How does a binder get a grip on a surface made mostly of loops? This site, on a DUF2237 domain-containing protein from Acinetobacter, mixes charged and polar groups with aromatic and aliphatic side chains. A partner has to cover the greasy parts while replacing the hydrogen bonds that the polar parts make with water. Our binder is a nanobody, numbered sequentially along its chain rather than by an antibody scheme. Every structure and binding effect we discuss is a computed prediction, with no laboratory measurement behind it.

Here is the target: MSYHPDPELNRLNVLGGALASCCFDPITGYYRDGFCHTGYADVGLHTVCAQMTSEFLSFSQRVGNDLTTPLPEVGFAGLQPGDFWCICVTRWVEAYQHQVAPPVKIHACHESVLQFVELETLMEYAV

And here is our first working design: QVQLQESGGGLVQAGGSLRLSCAASGSIFSINNMGWYRQAPGKEREFVATIASDGRTGYADSVKGRFTISRDNAKNTVYLQMNSLKPEDTAVYYCAVEYSYLGSDSPPVFYWGQGTQVTVSS

Co-folded model of the target and the binder:
Amino acid sequence: MSYHPDPELNRLNVLGGALASCCFDPITGYYRDGFCHTGYADVGLHTVCAQMTSEFLSFSQRVGNDLTTPLPEVGFAGLQPGDFWCICVTRWVEAYQHQVAPPVKIHACHESVLQFVELETLMEYAV
Amino acid sequence: QVQLQESGGGLVQAGGSLRLSCAASGSIFSINNMGWYRQAPGKEREFVATIASDGRTGYADSVKGRFTISRDNAKNTVYLQMNSLKPEDTAVYYCAVEYSYLGSDSPPVFYWGQGTQVTVSS
Repeated sequence: MSYHPDPELNRLNVLGGALASCCFDPITGYYRDGFCHTGYADVGLHTVCAQMTSEFLSFSQRVGNDLTTPLPEVGFAGLQPGDFWCICVTRWVEAYQHQVAPPVKIHACHESVLQFVELETLMEYAV
Repeated sequence: QVQLQESGGGLVQAGGSLRLSCAASGSIFSINNMGWYRQAPGKEREFVATIASDGRTGYADSVKGRFTISRDNAKNTVYLQMNSLKPEDTAVYYCAVEYSYLGSDSPPVFYWGQGTQVTVSS
């Protein structure tokens, strides 16, 4: 299945450069192309390329965002600490407010993240 | 499993209107996103419109102002009102339903309908 990105949204990262890939194995991104870009269909705004930690994964499961249980029907094996994944910006903010925000691959975070998070704050989590 | 049944396609003259419907059934409790995609011969499938469970909508630029998406959450049914149709709207229109089993960041599971043909004659 192919998606066409929303033409009104660009592929710039939070630093103003070209959006870097987040991860291809496991393949991530709302559009399943390895990039944390977004469009009209992506109402969750999966724009933060986050590196999974044990703390974030446990927190996420507790708040109804289970990323560890496999979904074989879509080829999702579940995430482990160290994996990169495009997550909803509001889920990153939620984790930040609970002091368990995961590190981010700053060049792979879409510029729209800045509508929710100050760049200085996000840079504190850059890997 | 989710089953999708589309209806409302057909042949219409340019400037005319059609209303597409798609009902989702099966073992699902909530559907995050319902939408329409289309594929013309020799082209890749393209996004048309989407509607979230809370009513937020999105449209491809090529259909903005002419197409209106709506949904009936009680019936798990999505509609596409297509007005001011043009020959370039000719395509097979696919209903799509996005369901997330494990939370908002798990990969979505997309269910697709079989498609309904829309043909706009000039």

In the starting model, the nanobody's CDR1, CDR2 and framework meet the target around Tyr40, Ala41 and Val43, while CDR3 runs across the rest of the site.

We begin in CDR3 with D105R. The binder's Asp105 packs against target Asn65, Leu67, Ile87 and Cys88. Its backbone hydrogen-bonds to Asn65 and Trp85, and its side chain to Asn65 and the Cys88 backbone. This candidate is predicted to be a far looser binder than the working design. It has no reliable pose, but a long cation is probably a poor substitute for a short hydrogen-bond acceptor in such close quarters.

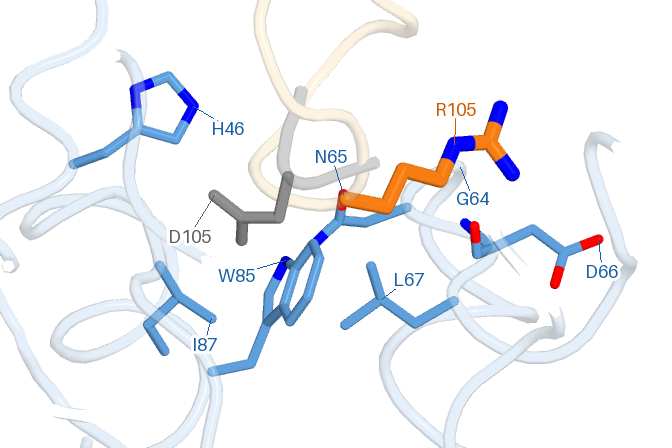
D105R laid onto the earlier pose, with the old side chain gray, the new one orange, and target residues including Asn65, Trp85 and Ile87 blue. Dashes in these pictures mark polar contacts in a single prediction; the text follows the consensus of the predictions, so the two can differ.

Next, L102Y/D105S changes the same aspartate along with the binder's Leu102, which rests on target Asp66, Thr69 and Leu71 and shares a backbone hydrogen bond with Asp66. Given this pair, the nanobody is predicted to bind worse. Its placement is uncertain. Serine may fall short of the aspartate's partners, or tyrosine may be too bulky.

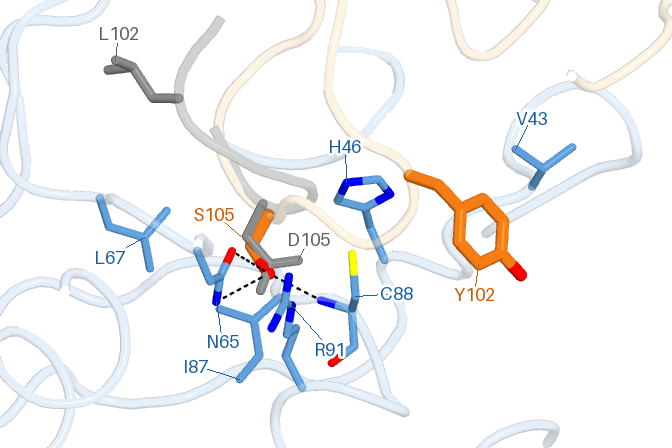
L102Y/D105S, with target residues including His46, Asn65 and Cys88.

M34I/L102G removes that leucine's side chain and changes Met34 in CDR1, which has no steady target contact. With both in place, the binder is predicted to outperform the working design by a wide margin, so we carry them forward. Gly102 keeps the backbone bond to Asp66 without the packing, and Ile34 makes no lasting contact either. Glycine may let the loop settle more comfortably, or isoleucine may support it from within the fold; we cannot divide the credit.

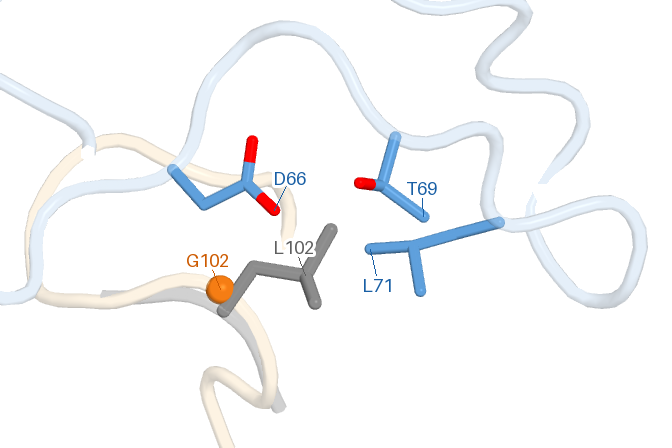
L102G, with target Asp66, Thr69 and Leu71.

S104T/D105A pairs the aspartate with its neighbor Ser104, whose backbone hydrogen-bonds to target His46 and Asn65 and whose hydroxyl bonds to Arg91. Carrying these, the binder is expected to attach far less firmly. No dependable pose emerges. Alanine cannot make side-chain hydrogen bonds, and threonine's extra methyl may crowd the turn.

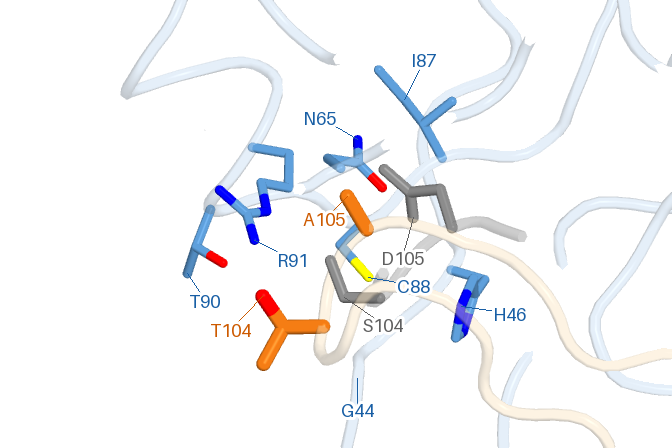
S104T/D105A, with target residues including His46, Asn65 and Arg91.

Now consider E98D/P107T, also in CDR3. Glu98 lies against target Tyr30 and hydrogen-bonds to it, while Pro107 sits on Phe76 and Trp85. The pair is predicted to disfavor binding strongly. The complex is too uncertain to read, but a shorter acid might miss the tyrosine, and threonine gives up a rigid ring suited to aromatic neighbors.

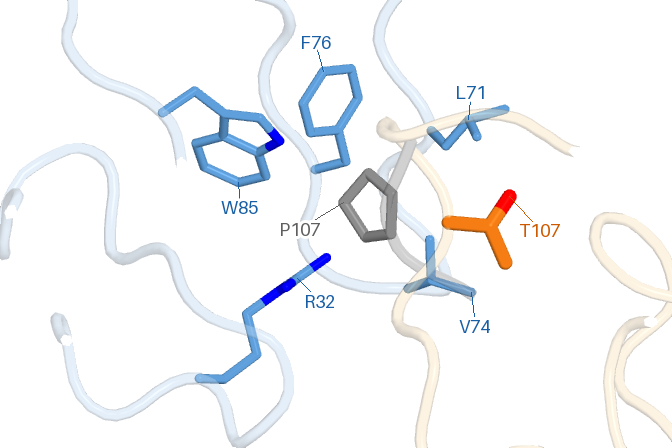
P107T, with target residues including Phe76 and Trp85.

N33D/G102R alters Asn33 in CDR1, which now only grazes target Ala41 and Val43, and the glycine bonded to Asp66. The predicted result is a much looser binder, and it lacks a trustworthy pose. Arginine might seem a natural partner for Asp66, but it could cost the loop its freedom, and the new charge at 33 may also contribute.

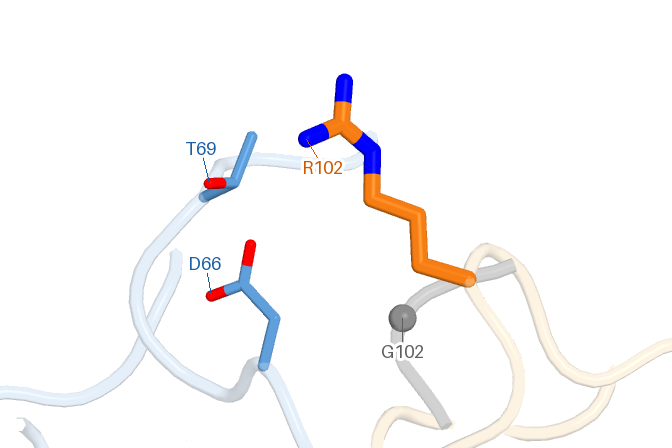
G102R, with target Asp66 and Thr69.

With D105I, we put a hydrocarbon where the aspartate both makes its hydrogen bonds and packs against target Leu67 and Ile87. Given this substitution, the nanobody is expected to bind far worse. We get no convincing pose. Despite those greasy neighbors, isoleucine presumably leaves Asn65 and the Cys88 backbone without their polar partner.

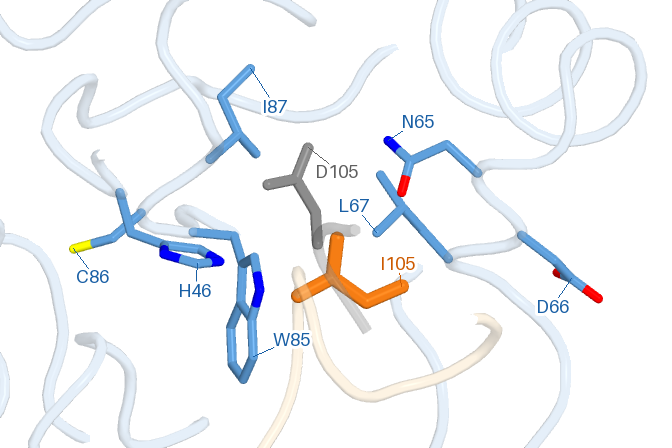
D105I, with target residues including Asn65, Leu67 and Ile87.

D105L/V109E replaces the aspartate again, together with the binder's Val109, which packs on target Val74. With these in place, the binder is predicted to underperform the working design badly. Its position is unresolved. Leucine shares isoleucine's lack of polar groups, and the new glutamate may be repelled by the target's nearby Glu73.

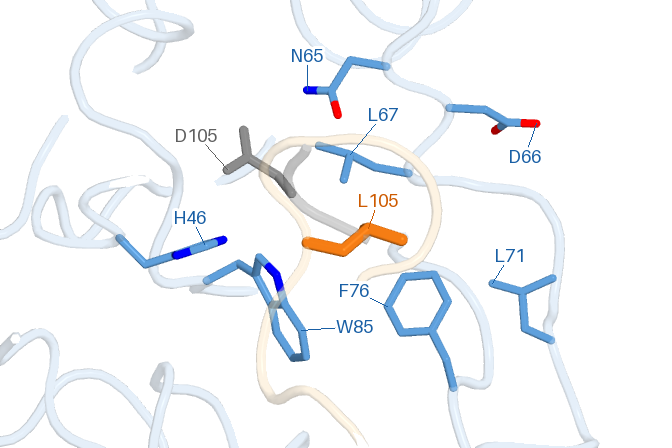
D105L, with target residues including Asn65, Leu67 and Trp85.

In Y59F/G103N, both old residues make only glancing contact: Tyr59 in CDR2 with target Tyr40, and Gly103 in CDR3 with Gly64 and Asn65. Carrying the pair, the binder is expected to hold on much less firmly. There is no credible pose, and such light contacts do not explain the loss. Perhaps the turn needs a backbone shape that glycine adopts most easily.

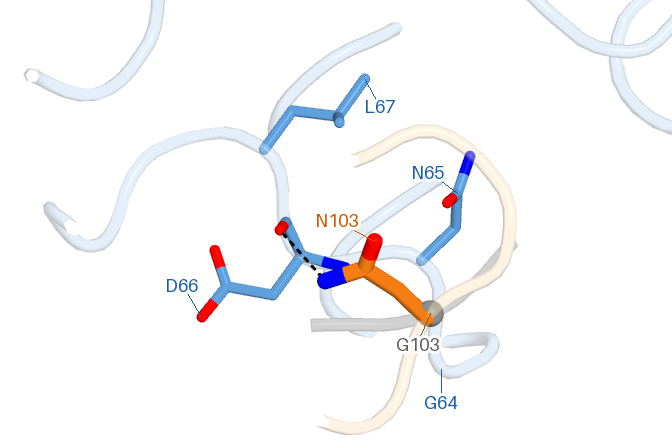
G103N, with target Gly64, Asn65, Asp66 and Leu67.

F110W enlarges a CDR3 aromatic that, in the working design, just brushes target Tyr30. The substitution is predicted to favor binding, and it joins the working design. Trp110 touches Tyr30 just as lightly, so the contacts leave the gain unexplained. The larger ring might help brace the loop.

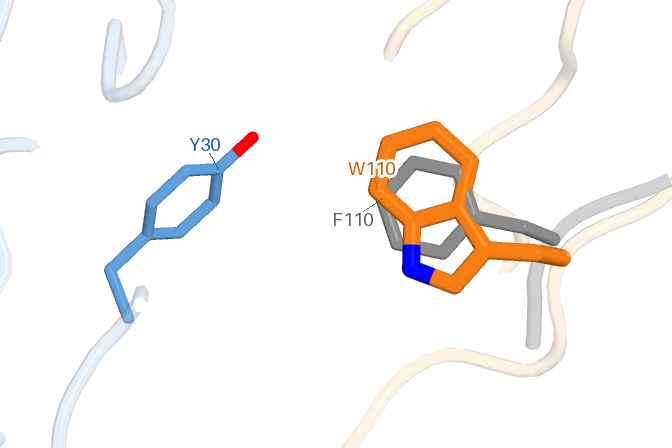
F110W, with target Tyr30.

Y101L replaces the CDR3 tyrosine that leans on target Leu71. This binder is predicted to be far looser than the working design. Leu101 still meets Leu71 and adds Glu73, but the binder's Val109 loses Glu73, and its framework residues Asp61 and Lys64 lose their packing on Tyr40. A reasonable local fit seems to come with a shift in how the whole nanobody sits.

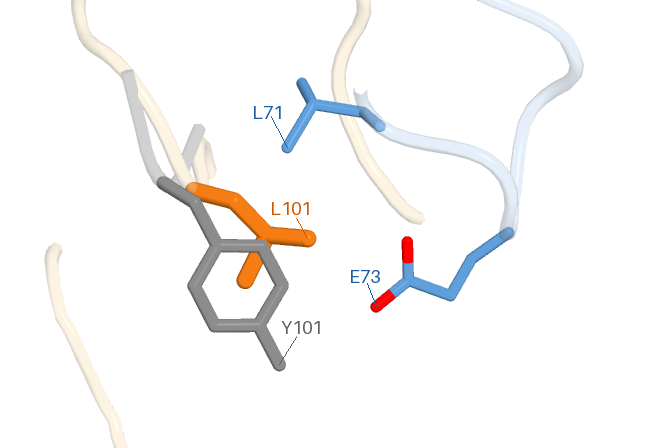
Y101L, with target Leu71 and Glu73.

D105T offers a small hydroxyl-bearing side chain in place of the carboxylate bonded to target Asn65 and Cys88. Given threonine, the nanobody is predicted to bind much worse. It cannot be placed with confidence, and the result suggests that polarity alone is insufficient: aspartate's charge and geometry probably matter.

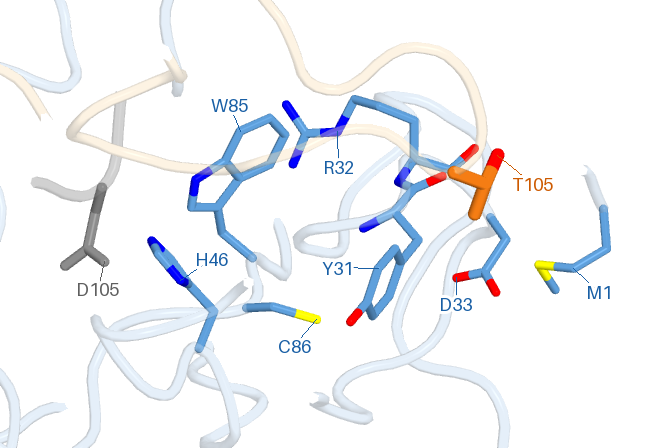
D105T laid onto the earlier pose, with target residues including Arg32, His46 and Trp85.

Y59F/E98K removes the hydroxyl from the tyrosine skimming target Tyr40 and reverses the charge of the glutamate bonded to Tyr30. With both in place, the binder is predicted to fall far short of the working design, with no well-defined pose. Lysine cannot accept a hydrogen bond from Tyr30, although Y59F, never tested alone, could share the blame.

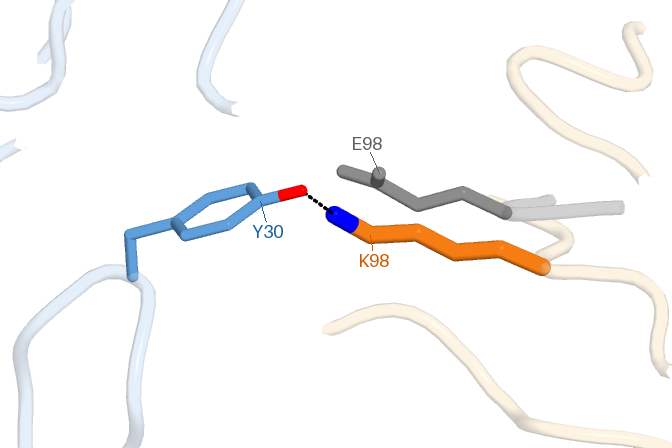
E98K, with target Tyr30.

Y101P/V109I changes the tyrosine on target Leu71 and the valine that now packs on Glu73 and Val74. Carrying these, the binder is expected to attach more firmly, and we keep both. Pro101 retains Leu71, while Ile109 packs on Glu73 but no longer on Val74. The contacts show no obvious gain. Proline may fix the loop in a useful shape, which leucine could not do, but isoleucine may contribute too.

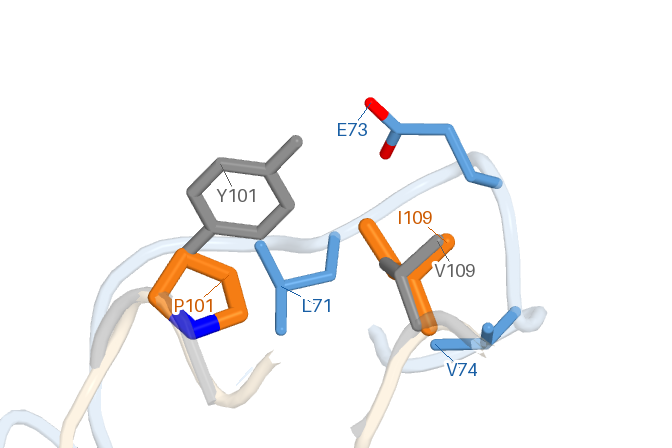
Y101P/V109I, with target Leu71, Glu73 and Val74.

G102D puts an acid at the position whose backbone bonds to target Asp66. The substitution is predicted to disfavor binding. Asp102 loses that bond and rests on Gly64 instead. The binder's Ser104 trades its backbone bonds to His46 and Asn65 for packing on Asn65, and Pro101 leaves Leu71, while Ser106 and Pro107 pick up Phe76 and Arg32, respectively. Repulsion from Asp66 or lost flexibility may displace the loop, and the new packing apparently cannot compensate.

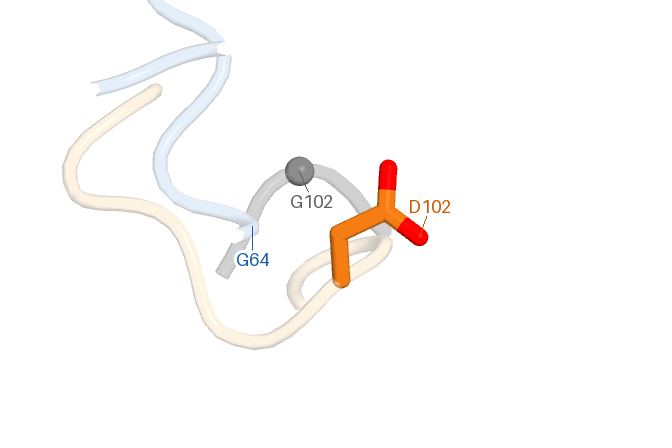
G102D, with the old binder laid onto the new pose and target Gly64 shown.

The best design overall therefore carries M34I/Y101P/L102G/V109I/F110W. It has a confidently modelled interface and is predicted to bind far better than the start.

Its sequence is: QVQLQESGGGLVQAGGSLRLSCAASGSIFSINNIGWYRQAPGKEREFVATIASDGRTGYADSVKGRFTISRDNAKNTVYLQMNSLKPEDTAVYYCAVEYSPGGSDSPPIWYWGQGTQVTVSS

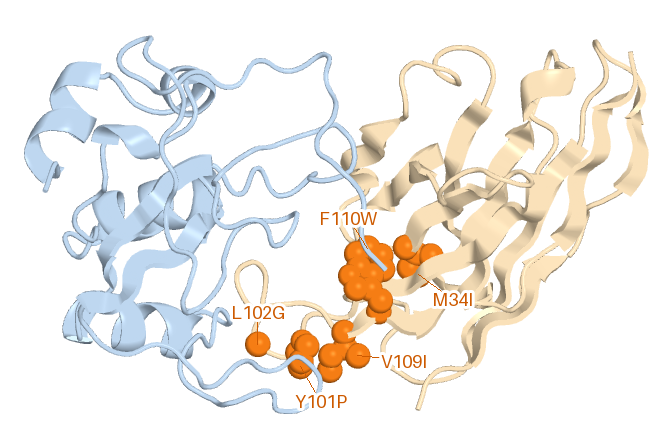
The whole final complex, with the target pale blue, the binder pale orange and the changed side chains as orange spheres.

So what does this target want? The predictions favor a CDR3 anchored by Asp105, a short acid bonded to target Asn65 and the Cys88 backbone. Beside it they favor Ser104, bonding to His46, Asn65 and Arg91, and glycines at 102 and 103, with the backbone of 102 meeting Asp66. Glu98 supplies an acceptor for Tyr30, and compact nonpolar side chains do the packing: Pro101 on Leu71, Pro107 on Phe76 and Trp85, and Ile109 on Glu73. Much of this rests on paired substitutions, as does the case for Ile34, whereas Trp110 is predicted to help by itself.

Outside CDR3, the final model has the binder's Phe47, Asp61 and Lys64 around target Tyr40, Thr50 on Ala41, and Arg56 bonded to the Val43 backbone, all untested by substitution. The predictions argue against replacing Asp105, putting charge at 102 or leucine at 101, and trading the loop's backbone hydrogen bonds for extra packing.